# Minibinder design against a Propionibacteriaceae polyketide cyclase / dehydrase and lipid transport protein

Target sequence: MSWTVAVAGPLPADEAWQRYADLRRWSDWSPQIRSVEASSTALVTGMTGTVRSLGPTALPFTVESVDAAARRWSWRVGIGPATVRMEHAIEARGDGCVATLTVHAPLPLAFGYAQACRPALHRLTS

Starting binder: NNELRKQLQFLIAFIIDTLEMMEIMLAALKVAKDGDEEAEEELGDLIELYKEAYSDEDADDIEDRIEMMEEVYEESLEILKAVIKAYYKYNQ

Predicted complex (target, then binder):
Amino acid sequence: MSWTVAVAGPLPADEAWQRYADLRRWSDWSPQIRSVEASSTALVTGMTGTVRSLGPTALPFTVESVDAAARRWSWRVGIGPATVRMEHAIEARGDGCVATLTVHAPLPLAFGYAQACRPALHRLTS
Amino acid sequence: NNELRKQLQFLIAFIIDTLEMMEIMLAALKVAKDGDEEAEEELGDLIELYKEAYSDEDADDIEDRIEMMEEVYEESLEILKAVIKAYYKYNQ
């Protein structure tokens, strides 16, 4: 089951993409990310790491795919079969962009998490 | 077993993080609807960001959004309860 949200903003698509592509920036623009530790500072397919969000627990993740030319990427947060899969895209729109997020989880979690990520997507695109 | 225990601990942590995010979102929506200086002071810059992210041209839609998100919050809490029960059952 999945839910998709989209947020438009004035930032050019390539600049917004760089905020995803450089993991060192994640805690700067995302209000829900306190820190990230990973096998690379650049977003690459197959990398692994942990992310600390609002709670005390570091969550493990694996990046499934990165397509920089299309400005799309996906990852799984979790352990083994217990994962939440997320798909990200950025599309150019005029001088700005639209960022989309698709969350794969049981409803209502997919819906609640996706809606709660709108502030991060607002910061990403602004 | 240890791997299942870690998987259930992950699910609990993820759902708790999601519930915390929804609580802030609901607080911001309620402030956007009615104002609330104490909520704004309590949550600081985070609630202002959430208000901007959920700002809408139609104020009447905000109440419907609050009601929907409150239902989603309660359903998510029921899922958390179920995962917590599974966690304790497997740790017997």

All structures and all effects on binding described here are computed, not measured.

## Binder helix 1 and its surroundings

One would expect the first design, with binder mutations Asp17→Lys and Met25→Gly, to bind far more weakly than the start. Asp17 hydrogen-bonds to the backbone of target Gly55, whereas lysine only rests against target Leu54. Glycine gives up Met25's contact with target Gln115 and Ala116 and may also loosen the helix. The start remains the running best.

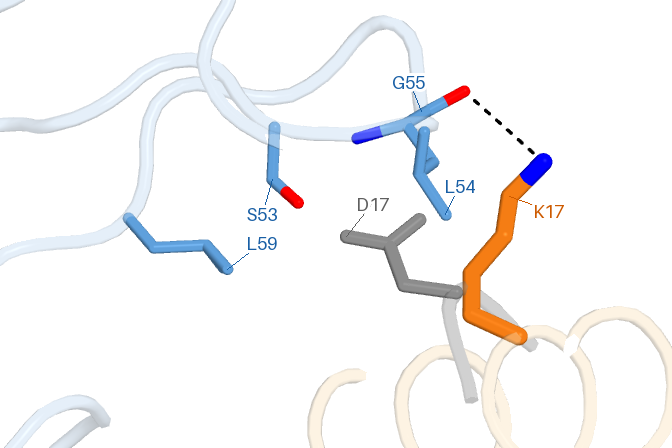
Asp17→Lys beside target Leu54 and Gly55, with the old side chain gray, the new one orange and target residues blue. Only one of the repeated predictions is pictured each time, with dashes for its possible hydrogen bonds; only those that persist from model to model count as bonds in the text.

Gln7→Leu with Val72→Ala is predicted to bind worse. Gln7 lies against target Ile79, Pro81 and Ala82, of which leucine keeps only Ala82. On helix 4, alanine still reaches target Pro108 and Phe111, although binder Ile79 loses target Pro108. Either mutation could be responsible.

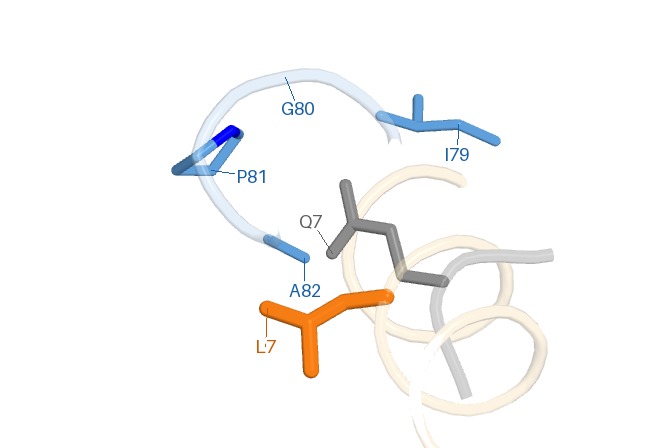
Gln7→Leu beside the target loop from Ile79 to Ala82.

In the model, Phe14→Val, Met22→Ile and Ala53→Asn together appear to compromise binding. Valine keeps target Val84 and finds Leu59 but loses Tyr113, suggesting that the ring's reach matters. Ile22 stays on target Gly112, while Asn53 keeps target Pro119 and adds Arg118.

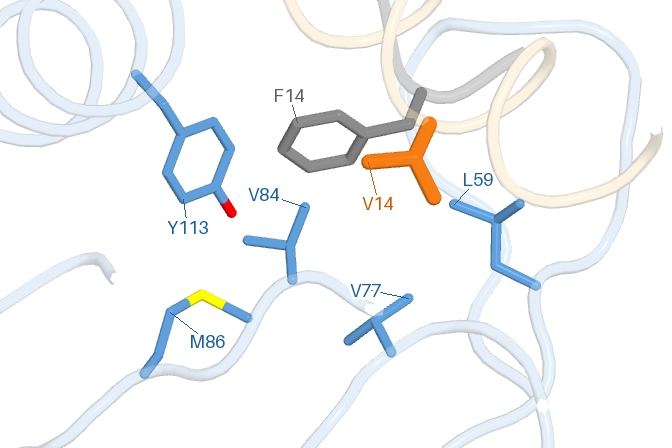
Phe14→Val among target Leu59, Val84 and Tyr113.

On this prediction, Phe10→Trp with Asp17→Glu would make binding weaker. The larger ring leaves target Leu59 and gains Thr83 and Val84. Glutamate preserves the hydrogen bond to target Gly55 and adds others to Ser53 and the Leu54 backbone. These richer contacts do not explain the decline.

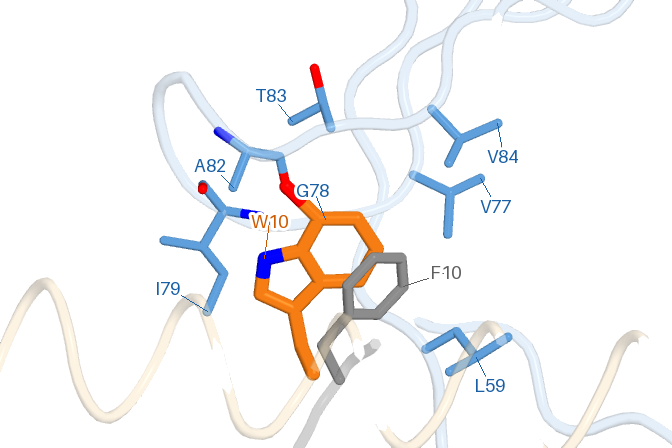
Phe10→Trp with target Leu59, Val77, Ile79 and Val84.

Glu3→Tyr, Phe14→Tyr and Glu20→Phe would be expected to weaken binding greatly. Tyr3 and Phe20 settle against target Ile79 and Leu54 respectively, which the glutamates only graze. Tyr14 keeps target Val84 and Tyr113. The contacts offer no clear cause, though burying a hydroxyl in this greasy patch may be costly.

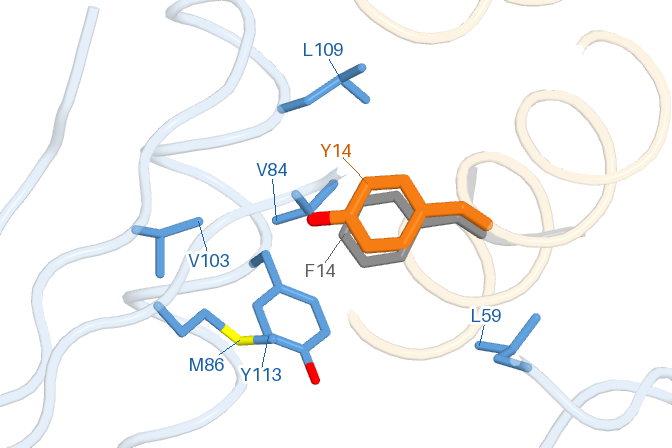
Phe14→Tyr among target Val84, Met86 and Tyr113.

The Asp17→Tyr and Ile24→Val design is computed to bind much worse. Tyrosine hydrogen-bonds to target Gln32 and leans on Leu54 and Tyr113, but the Gly55 backbone bond disappears, as it does with lysine. An acidic side chain may suit this target loop better. Valine loses Ile24's faint touch on target Leu54.

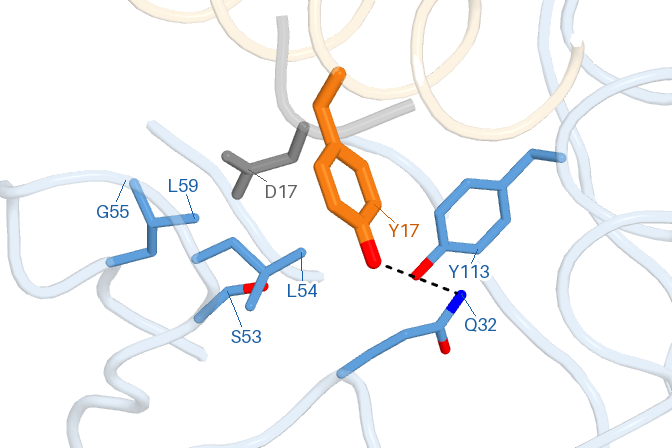
Asp17→Tyr near target Gln32, Leu54, Gly55 and Tyr113.

By the calculation, Glu20→Val, Met21→Phe and Val72→Leu appear to damage binding severely. The binder cannot be placed reliably, so its new contacts are unknown. In the running best, Met21 fits among target Gln32, Leu54, Tyr113 and Ala116. A rigid ring might not fit there, but the other mutations could also be at fault.

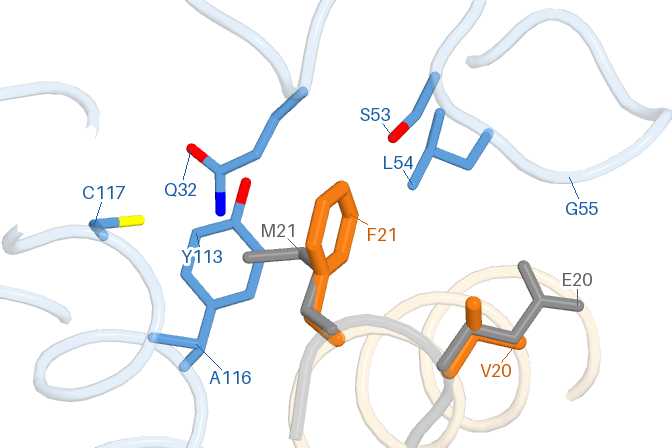
Met21→Phe and Glu20→Val with target Gln32, Leu54, Tyr113 and Ala116.

As modelled, Phe10→Ala, Phe14→Ile and binder Ile79→Val would make binding far weaker. Phe10 spans target Leu59, Val77, Gly78, Ile79 and Ala82, while alanine reaches only target Ile79. Ile14 loses target Tyr113, and binder Val79 scarcely reaches target Pro108 and Leu109. Each side chain shrinks, so lost hydrophobic burial is a likely cause.

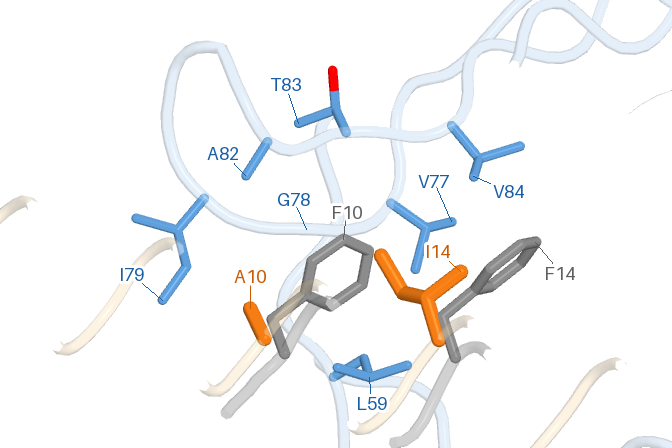
Phe10→Ala and Phe14→Ile facing target Leu59, Ile79 and Val84.

One would expect Phe10→Pro, Leu11→Ala and Tyr50→Phe to give much weaker binding than the running best. Pro10 retains only target Ile79 and probably distorts helix 1, while Ala11 almost loses target Ala82. On helix 3, Phe50 keeps target Pro119 and adds Pro31.

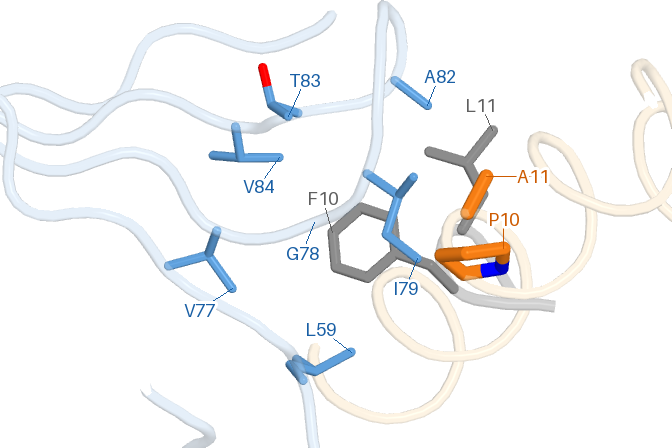
Phe10→Pro and Leu11→Ala opposite target Val77, Ile79 and Ala82.

## Around target Pro31 and Pro119

Met22→Gln with Leu46→Val is predicted to bind far worse. Glutamine still meets target Gly112, but the shorter valine no longer reaches target Pro31. Binder Leu49 also loses target Pro119, and binder Tyr54 loses target Arg118 and its hydrogen bond to the Gln115 backbone, suggesting that helix 3 sits less snugly.

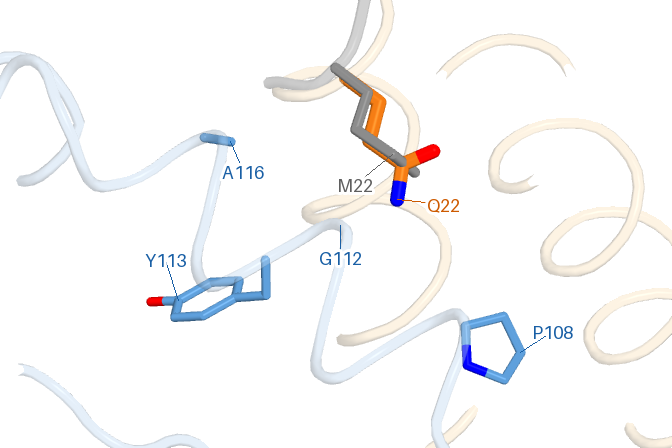
Met22→Gln beside target Gly112, Tyr113 and Ala116.

In the model, Leu49→Lys, Tyr54→Asp and Val72→Asp appear to undermine binding heavily. No dependable arrangement of the complex emerges. The original side chains cover largely nonpolar target surface, including Pro31, Pro119, Pro108 and Phe111, where charged groups would probably shed water for little return.

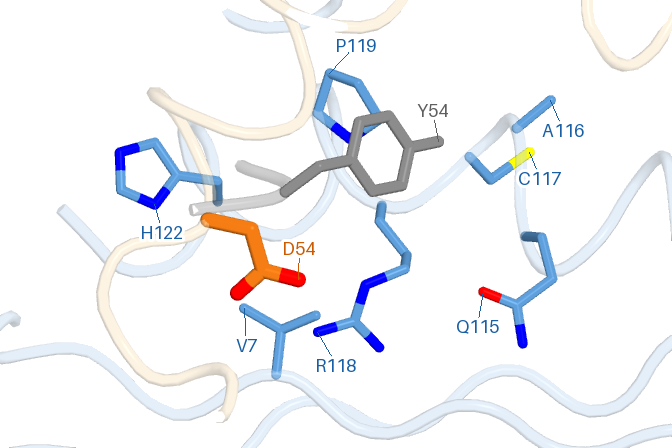
Tyr54→Asp, laid onto the earlier design's pose, near target Gln115, Arg118 and Pro119.

On this prediction, Leu49→Phe, Arg65→Leu and Val72→Ala would make binding stronger. Phe49 holds target Pro31 and Arg123 but leaves Pro119. Leu65 meets target Gln115, whereas arginine has no lasting contact, and binder Glu57 gains a salt bridge with target Arg118. Removing a nearby positive charge may favor that pairing. Ala72 keeps valine's partners and also occurs in an earlier, poorer design, so its contribution is unclear. All three mutations carry forward into the new running best.

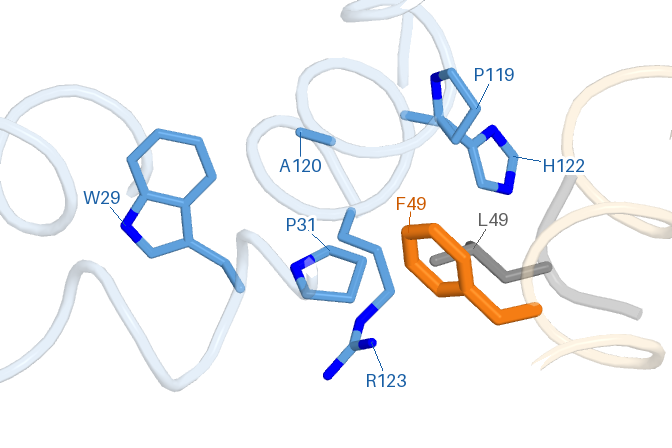
Leu49→Phe beside target Pro31, Pro119 and Arg123.

## The early turns of helix 1, and helices 3 and 4

Compared with this running best, the Gln7→Arg, Ala13→Arg and Glu75→Thr design is expected to bind more weakly. Arg7 trades target Ile79 and Pro81 for Ala82. Arg13 keeps target Thr57 and hydrogen-bonds to the Ala58 backbone, while Thr75 stays on target Pro108. Binder Asp17 loses its bond to target Gly55, which may outweigh the gains.

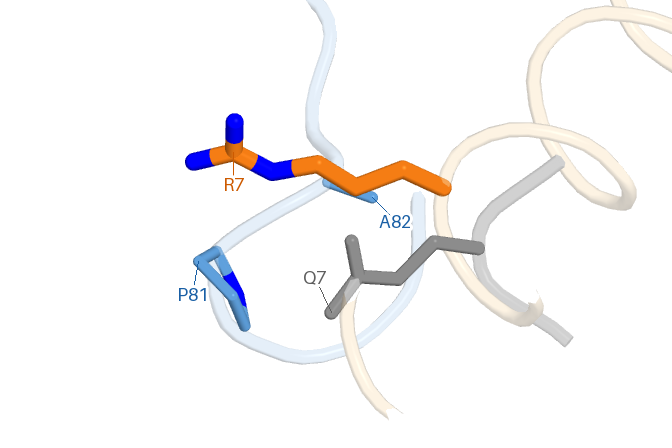
Gln7→Arg near target Pro81 and Ala82, with the old binder laid onto the new pose.

With Leu11→Phe, Ala13→Val and Met69→Ser, predicted binding is about the same. Leu11 only brushes the target, whereas phenylalanine engages its Val84, Pro106 and Leu109. Val13 adds target Leu59. Serine largely gives up Met69's contacts with target Phe111, Gly112 and Gln115. Gains and losses may cancel, and these mutations are not kept.

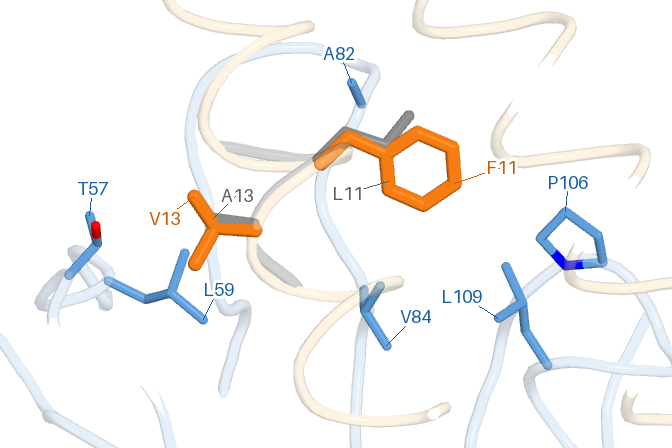
Leu11→Phe and Ala13→Val with target Thr57, Leu59, Val84 and Leu109.

By the calculation, Met68→Pro with Met69→Val appears to boost binding. Proline keeps the contact with target Phe111, which Val69 only grazes. Binder Ile24 gains target Leu54, while binder Leu65 loses target Gln115. The contacts do not readily explain the gain, especially as proline usually strains a helix. Both mutations join the running best.

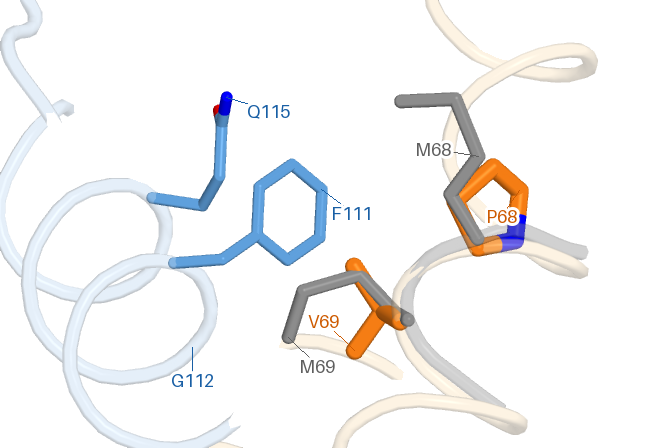
Met68→Pro and Met69→Val beside target Phe111, Gly112 and Gln115.

As modelled, Gln7→Met with Ala53→Tyr would make binding weaker. Met7 exchanges target Gly80 for Ala82. Tyr53 keeps target Pro119 and His122 and adds a hydrogen bond to Arg118. Meanwhile binder Phe10 shifts from target Thr57 and Pro60 toward Val77, Gly78 and Ala82, and binder Phe14 loses target Leu59, so helix 1 may be seated less well. Neither mutation is kept.

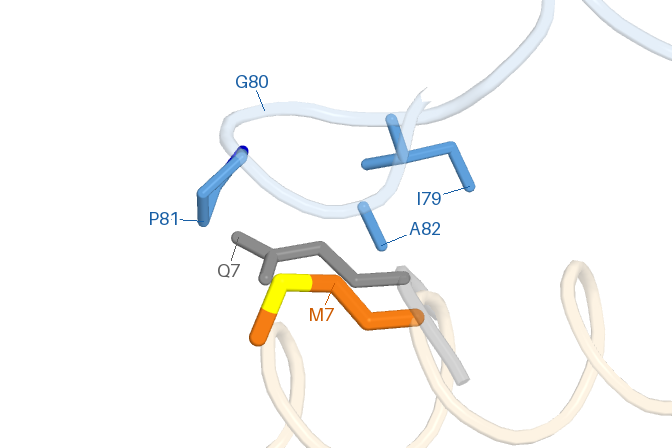
Gln7→Met along the target loop from Ile79 to Ala82.

## The whole interface

The best design carries Leu49→Phe, Arg65→Leu, Met68→Pro, Met69→Val and Val72→Ala, and is predicted to bind far better than the start.

Final binder: NNELRKQLQFLIAFIIDTLEMMEIMLAALKVAKDGDEEAEEELGDLIEFYKEAYSDEDADDIEDLIEPVEEAYEESLEILKAVIKAYYKYNQ

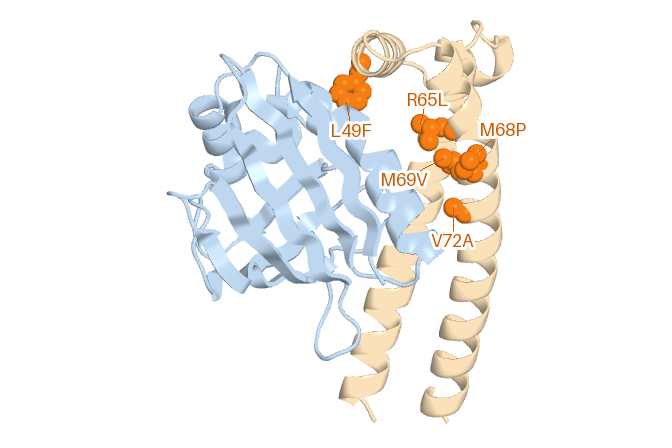
The final complex, with the target pale blue, the binder pale orange and side chains that differ from the start as orange spheres.

Every design combines mutations, so preferences at single positions are inferences. On binder helix 1, the predictions favor phenylalanine at 10 and 14 over the target's hydrophobic Leu59, Ile79, Val84 and Tyr113. They also favor keeping binder Gln7, the short acidic Asp17 for the target Gly55 backbone, and flexible methionines at 21 and 25 beside target Ala116.

On helix 3, they favor nonpolar or aromatic side chains at 46, 49 and 54 around target Pro31 and Pro119, with binder Glu57 nearby to pair with target Arg118. On helix 4, they favor an uncharged residue at 65 and accept compact nonpolar ones at 68, 69 and 72 near target Phe111.

The predictions disfavor designs that shrink the helix 1 rings, put proline or glycine in that helix, break the bond to target Gly55, or place charges on the target's nonpolar patches.